The target is a metal-dependent hydrolase from Bacteroidota.

Target sequence: MSLVDALIDSKSETLKFYDLNSDDLLQSYEPGKWSIREILVHLADAESVLHERIKRVIAEPRQVIWAFDQDLWWQNLDYAHFPLEISKSLFMANRDSVIYLAERHYDGSEKREFIHSQTGLRTLKDEFDKVLWHNQNHLVQIRRALSIKTVC

Starting binder sequence: DDEYFEDSREERKSPEYREAVLEMLRESPAAREYLAFIQRQTGEEDPMEAFDKWADRAYEERKEKRERRQ

Computed backbone of the complex, before any changes:
Amino acid sequence: MSLVDALIDSKSETLKFYDLNSDDLLQSYEPGKWSIREILVHLADAESVLHERIKRVIAEPRQVIWAFDQDLWWQNLDYAHFPLEISKSLFMANRDSVIYLAERHYDGSEKREFIHSQTGLRTLKDEFDKVLWHNQNHLVQIRRALSIKTVC
Amino acid sequence: DDEYFEDSREERKSPEYREAVLEMLRESPAAREYLAFIQRQTGEEDPMEAFDKWADRAYEERKEKRERRQ
């Protein structure tokens, strides 16, 4: 499966989870971990960050990209109450833009380098791949949270 | 970001990687500002020593954060 096909598939599944009822949204995959709602707000914010990084690395070669601290974002941006319909719209628009950019820029993207403030020398390919892997890892957490509710 | 805490130590040993960093430092004002920052944070004057020390420190901080959440 191509990266673009996988990005489209993960988009479709993620969008369905934004429509979960309020009881499901409160579930977590493990005690003390983020609820599904908080994960979905995070997915929208992470997509926005990764989308801007991808555009910046394409437009501004040899840049420095600074990490964001997702726990501080969760802590200070009210993930328990941020309007989920806003998050859904942000995720969809940013993923559509990433798909468009991947169709045109993913081939050969291992040749476009930048410095990540935490992990060192990285490539545009690494950032495209991260959009997929990060989303898929959080989808596992959401599915886990839903399956725990059913078993109990 | 937290789920992808990679240790870049082996990757950084490659001559191709190190030359790419040095070239970026020569060609990029953003990279030079970053170098100045990490030199202040690590106390290392040599660019590659500063880069290595900073990357190791950042990895250990990410690893500690991940372990606390678990």

All structures and outcomes here were predicted by computer, and none has been tested experimentally.

## Candidate 1: Met24Tyr

The starting design served as the first reference. In its second helix, Met24 lay against target Arg62, Glu113, Phe114 and Ile115, and was replaced by tyrosine. Computed binding went down. Tyr24 hydrogen-bonded to the backbone of target Arg62, Gln63 and Ile115, but it left Glu113, and binder Tyr34 lost its hydrogen bond to target Ser117. Flexible methionine may have fitted this surface better than a rigid ring.

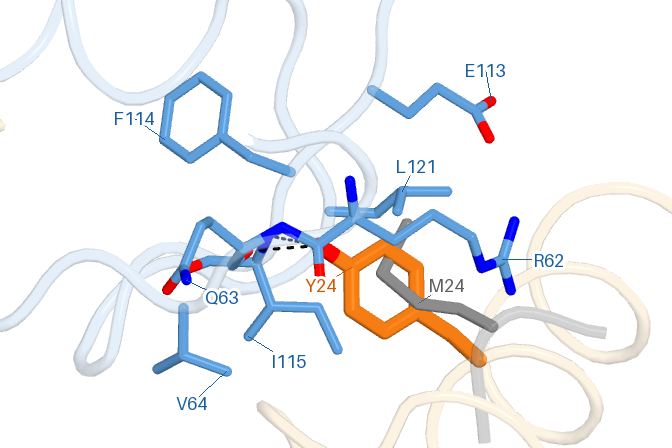
Met24Tyr, with the old side chain gray, the new one orange, and target residues including Arg62, Phe114 and Ile115 blue. Each close-up shows one of several predicted models, with close polar atoms joined by dashes; the text counts only contacts that most of the models share.

## Candidate 2: Tyr17Lys

Tyr17, also in helix 2, rested on target Leu121 and hydrogen-bonded to its backbone. Lysine here was predicted to impair binding. It still touched Leu121 but made no hydrogen bond, and a thin, charged chain was probably a poorer cover for leucine.

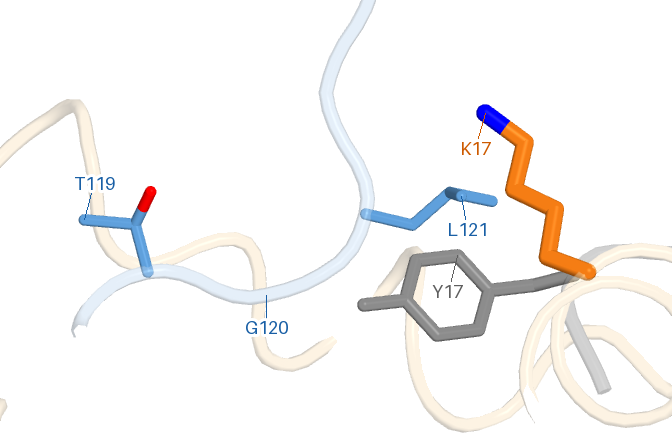
Tyr17Lys beside target Thr119, Gly120 and Leu121.

## Candidate 3: Asp1Asn

The binder's N-terminal Asp1, which formed a salt bridge with target Arg53 and touched Phe68, became asparagine. Predicted affinity held about steady, and the reference was retained. Asn1 gave up these contacts and only grazed target Gln70, suggesting that the terminal salt bridge contributed little.

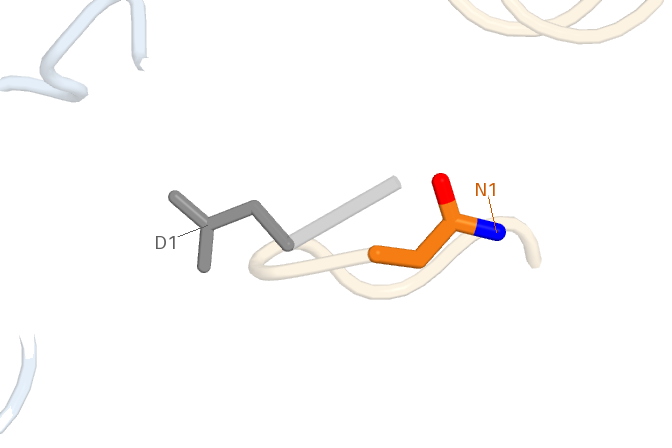
Asp1Asn, with the old binder overlaid on the new pose and no target residue near enough to draw.

## Candidate 4: Asp2Ile

Asp2, in the same loop, lay against target Gln70 and was changed to isoleucine. Computed binding went up, and this candidate became the reference. Ile2 nestled against target Ala46, Leu50 and Phe68, while its backbone hydrogen-bonded to Gln70 and Lys130. An uncharged side chain probably let the loop settle onto this hydrophobic patch. Elsewhere, binder Ala20 reached target Leu121, and binder Glu23 paired with target Arg62.

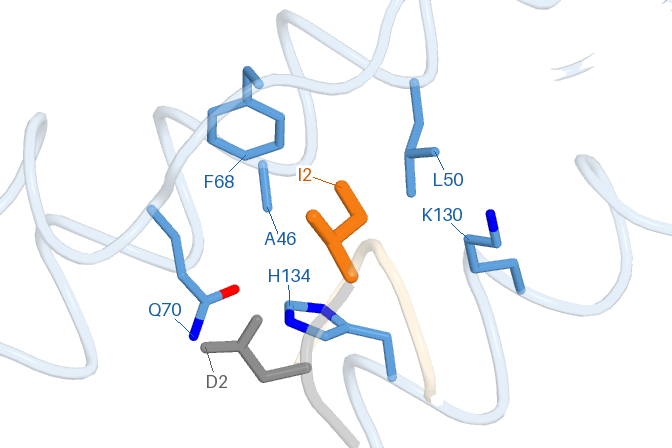
Asp2Ile, with the old binder overlaid on the new pose, near target Ala46, Leu50, Phe68, Gln70 and Lys130.

## Candidate 5: Tyr34Phe and Arg69Tyr

Tyr34, in helix 3, sat against target Val64, Trp66, Ile115 and Ser117 and hydrogen-bonded to the Ser117 backbone. Arg69, in helix 4, made a salt bridge with target Asp71 and a backbone hydrogen bond to Lys33. With phenylalanine and tyrosine in their respective places, the candidate was inferior by the score. Phe34 kept the packing without the hydrogen bond, and Tyr69 merely brushed the target. Either loss could have been responsible.

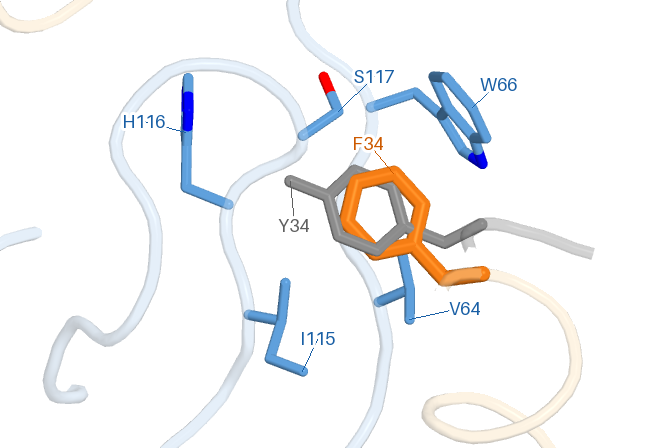
Tyr34Phe among target Val64, Trp66, Ile115 and Ser117.

## Candidate 6: Tyr34Phe and Gln70Arg

Tyr34Phe was next paired with arginine at the binder's last residue, Gln70, which had only skimmed target Lys33. Predicted affinity fell. Arg70 gained a backbone hydrogen bond to Lys33, while Phe34 again lacked the bond to Ser117. The effects of the two mutations could not be separated from this candidate alone.

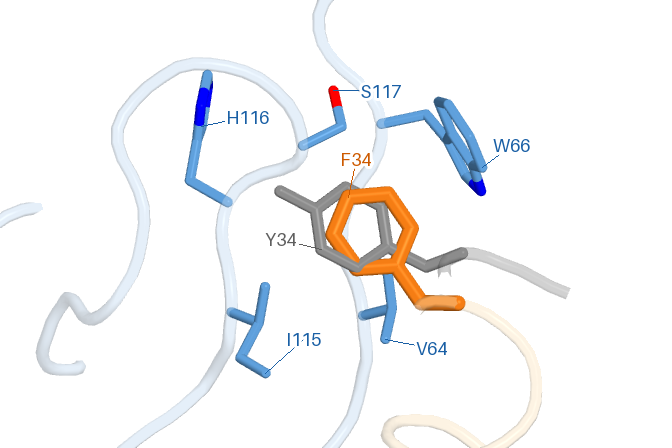
Tyr34Phe with target Val64, Trp66, Ile115 and Ser117 around it.

## Candidate 7: Tyr34Phe

On its own, Tyr34Phe removed only the hydroxyl that reached the target's Ser117 backbone. The mutation was predicted to impair binding. The ring kept its neighbors, so the hydroxyl appeared to matter, and its absence could have accounted for the previous two results. The effect may have been partly indirect, since distant binder Ile2 also lost contact with target Ala46 and its hydrogen bond to target Gln70.

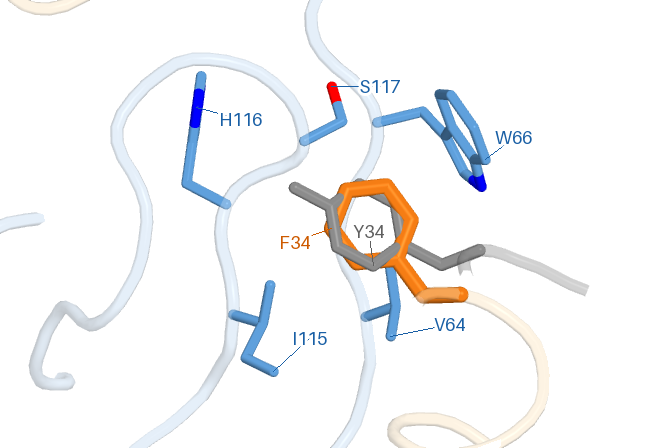
Tyr34Phe near target Trp66, His116 and Ser117.

## Candidate 8: Ile2Thr and Glu6Gln

Threonine replaced Ile2 on the target's Ala46, Leu50 and Phe68 patch, and glutamine replaced Glu6, a loop residue salt-bridged to target Arg122. Computed binding was essentially unchanged, so the reference stayed. Thr2 touched Phe68 and His134 and preserved the backbone hydrogen bonds, while Gln6 made no lasting contact. Unless the mutations offset each other, a smaller branched, uncharged residue sufficed at position 2, and the Glu6 salt bridge was dispensable.

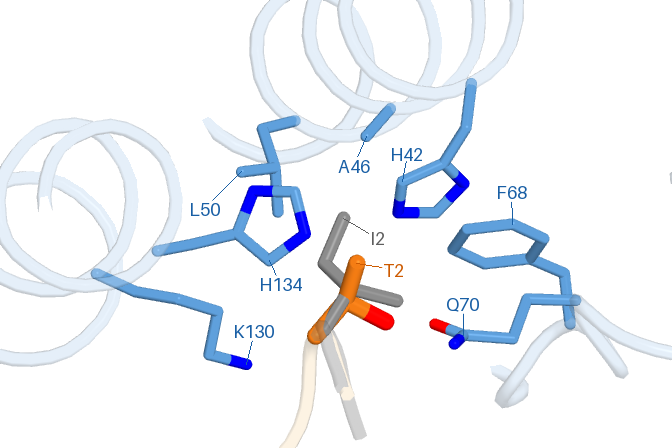
Ile2Thr near target Ala46, Leu50, Phe68 and His134.

## Candidate 9: Tyr34His

Histidine took the place of Tyr34 amid target Val64, Trp66, Ile115 and Ser117. Predicted affinity fell sharply. His34 still hydrogen-bonded to the Ser117 backbone but no longer reached Ile115. The hydrogen bond was therefore not enough, and the site seemed to need a larger, more hydrophobic ring.

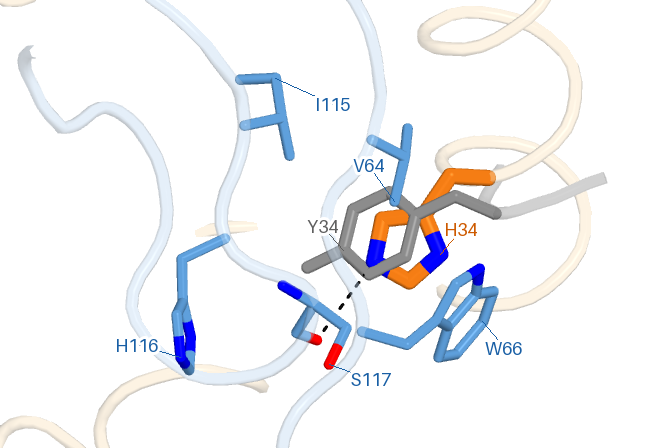
Tyr34His among target Val64, Trp66, Ile115 and Ser117.

## Candidate 10: Glu23Lys

Glu23, in helix 2, leaned on target Arg62 and formed a salt bridge with it. Reversing the charge with lysine gave a candidate inferior by the score. Lys23 found no stable partner, plausibly because the arginine repelled it.

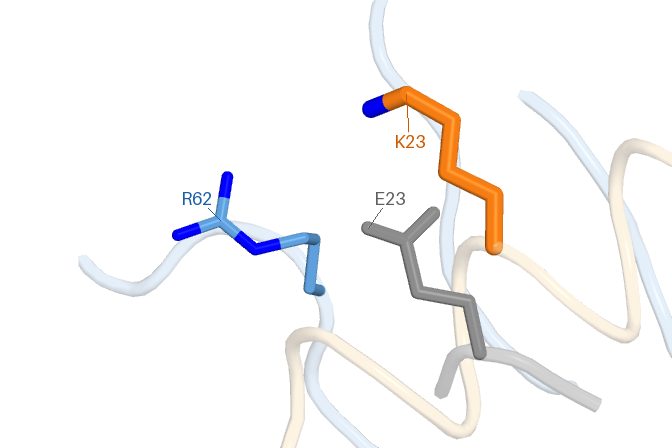
Glu23Lys beside target Arg62.

## Candidate 11: Arg62Val

The binder's own Arg62, in helix 4, lay along target Gln118 and hydrogen-bonded to its backbone. When it became valine, computed binding went down. Val62 hardly reached Gln118, probably because it was too short, and its side chain could offer no hydrogen bond.

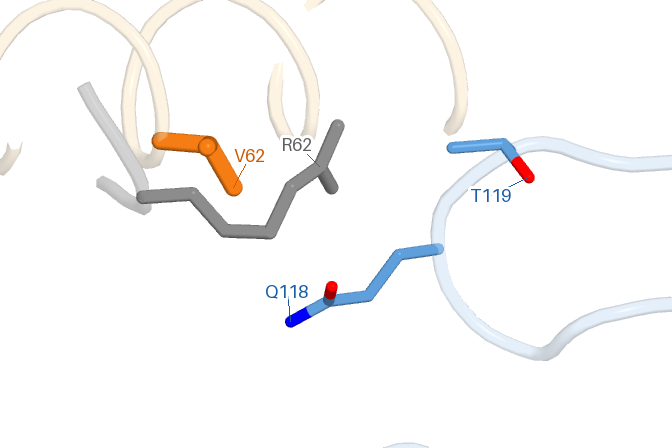
Binder mutation Arg62Val near target Gln118 and Thr119.

## Candidate 12: Tyr34Ala

Alanine removed the whole Tyr34 ring from its place against target Val64, Trp66, Ile115 and Ser117. This was predicted to impair binding severely. The complex could not be modelled with confidence, so no new contacts could be assigned. Together with the histidine result, this suggested that the ring anchored the interface.

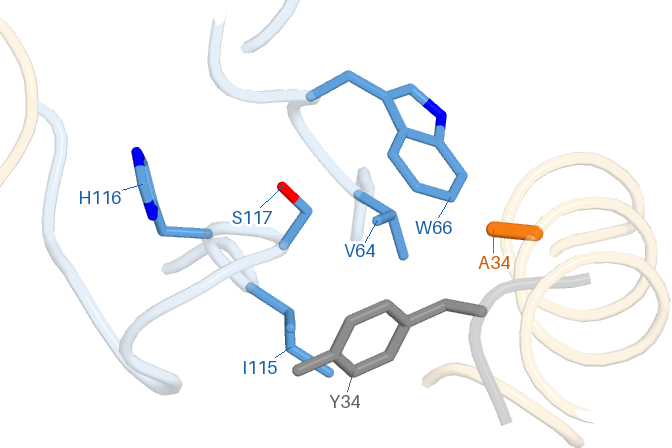
Tyr34Ala with target Val64, Trp66, Ile115 and Ser117.

## Candidate 13: Glu6Met and Glu23Ser

Binder Glu6 and Glu23, salt-bridged to target Arg122 and Arg62 respectively, became methionine and serine. Predicted affinity rose, making this the new reference. Met6 lay against Arg122, and Ser23 hydrogen-bonded to target Arg62 through both backbone and side chain. Arginine offers a hydrocarbon stem as well as a polar tip, so neutral partners may have suited it, although neither mutation was tested alone. The gain came despite binder Tyr34 and Arg62 losing their hydrogen bonds to the target backbone.

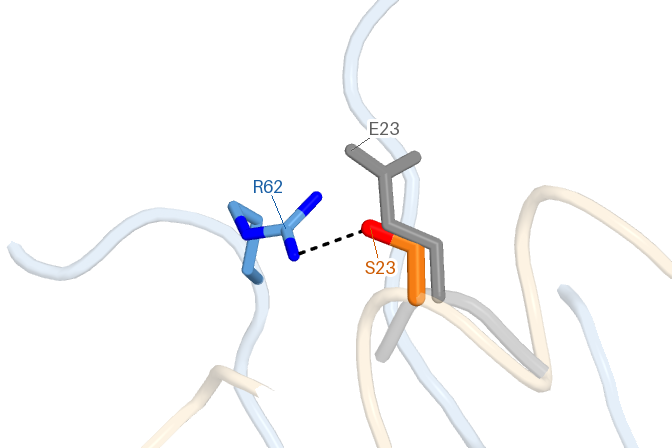
Glu23Ser beside target Arg62.

## Candidate 14: Phe5Arg and Tyr34Phe

Phe5, a loop residue without a lasting target contact, became arginine, while Tyr34, still against target Val64, Trp66, Ile115 and Ser117, became phenylalanine. The pair was inferior by the score. Arg5 made a backbone hydrogen bond to target Arg122 but brought like charges close together, and binder Glu11 lost its salt bridge to that arginine. Repulsion may have contributed. Phe34 kept the same contacts, so these did not reveal its share of the decline.

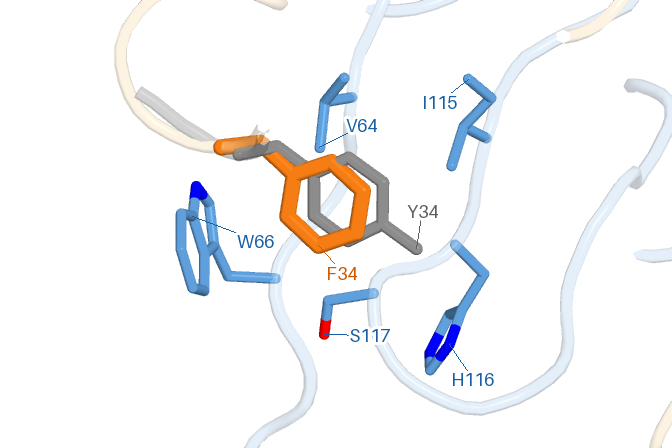
Tyr34Phe against target Val64, Trp66, Ile115 and Ser117.

## Candidate 15: Asp7Val and Tyr34Phe

Tyr34Phe, at the same site, was combined with valine at Asp7, another loop residue with no persistent target partner. Computed binding went down steeply. Phe34 packed as tyrosine had, and Val7 only grazed target Thr119, Leu121 and Arg122. Binder Glu3 lost a salt bridge to target Lys130, and binder Tyr4 lost contacts with Asp126 and Lys130. The N-terminal loop may have been disturbed, though neither mutation could be singled out.

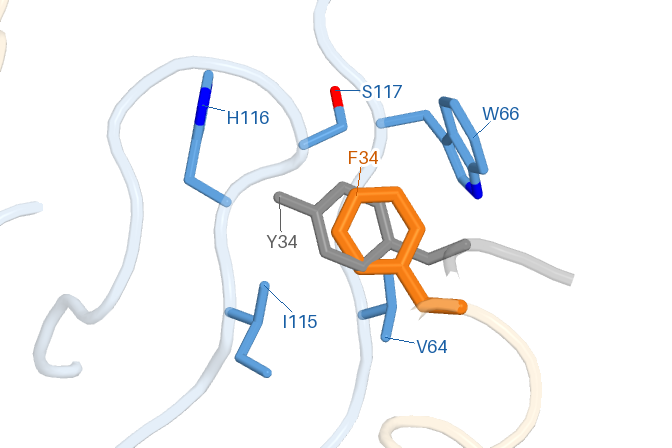
Tyr34Phe next to target Trp66, Ile115 and Ser117.

## Candidate 16: Phe37Lys and Arg62Lys

Lysine replaced both Phe37, which rested on target Trp66 from helix 3, and binder Arg62, which touched target Gln118. Predicted affinity fell a long way. Lys37 still met Trp66, but Lys62 scarcely reached Gln118, and binder Lys65 lost its salt bridge to target Asp69. Losing an aromatic partner for the tryptophan and losing arginine's reach could both have contributed.

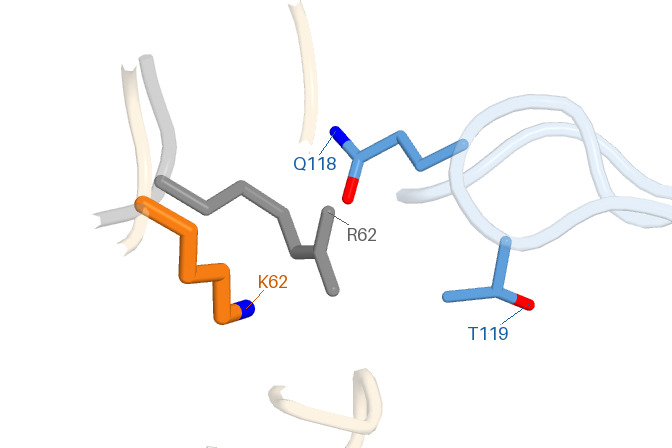
Binder mutation Arg62Lys near target Gln118 and Thr119.

## Candidate 17: Ala31Tyr and Phe51Gln

Ala31, in helix 3, just brushed target Val64, and Phe51, in helix 4, lay on target Gly120. Changing them to tyrosine and glutamine, respectively, was predicted to impair binding greatly. Tyr31 gained packing on Val64 and Ile115, whereas Gln51 had no stable contact, and binder Tyr17 lost its hydrogen bond to target Leu121. Crowding by the new ring or loss of the phenylalanine could each have been the cause.

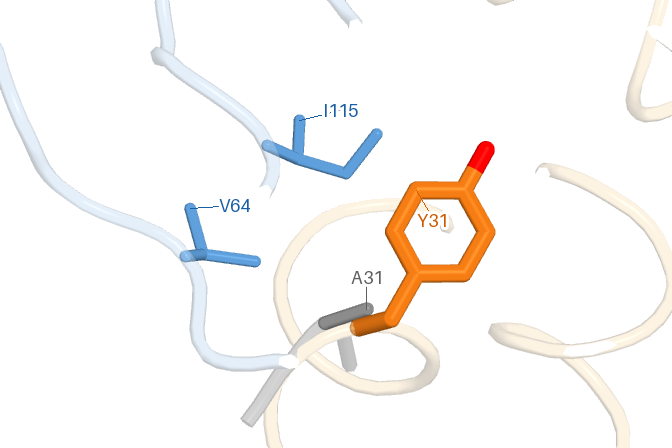
Ala31Tyr beside target Val64 and Ile115.

## The final design

Candidate 13 was the best overall, carrying Asp2Ile, Glu6Met and Glu23Ser. Its computed binding was far above that of the starting design, and its interface was predicted with confidence.

Final sequence: DIEYFMDSREERKSPEYREAVLSMLRESPAAREYLAFIQRQTGEEDPMEAFDKWADRAYEERKEKRERRQ

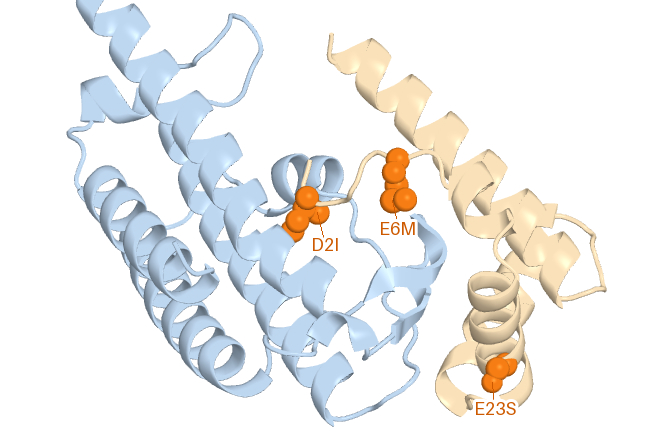
The final complex, with the target pale blue, the binder pale orange and the mutated side chains as orange spheres.

## What the target wants

The predictions favored tyrosine at binder position 34, against target Val64, Trp66, Ile115 and Ser117. Phenylalanine lowered computed binding, and histidine and alanine lowered it far more. They also favored Met24 over tyrosine along the target's Glu113 to Ile115 strand, Tyr17 over lysine on Leu121, and a long arginine at binder position 62 to reach Gln118. Binder Phe37, Phe51 and Arg69 seemed worth keeping, although each was changed only alongside another mutation.

At position 2, the predictions favored an uncharged, branched residue near target Leu50 and Phe68. Neutral Met6 and Ser23 were favored as a pair beside target Arg122 and Arg62, so a salt bridge was not always the best partner for arginine. The changes to avoid were placing positive charge beside those arginines, shrinking the ring at position 34, and trading aromatic contacts for charged or polar side chains.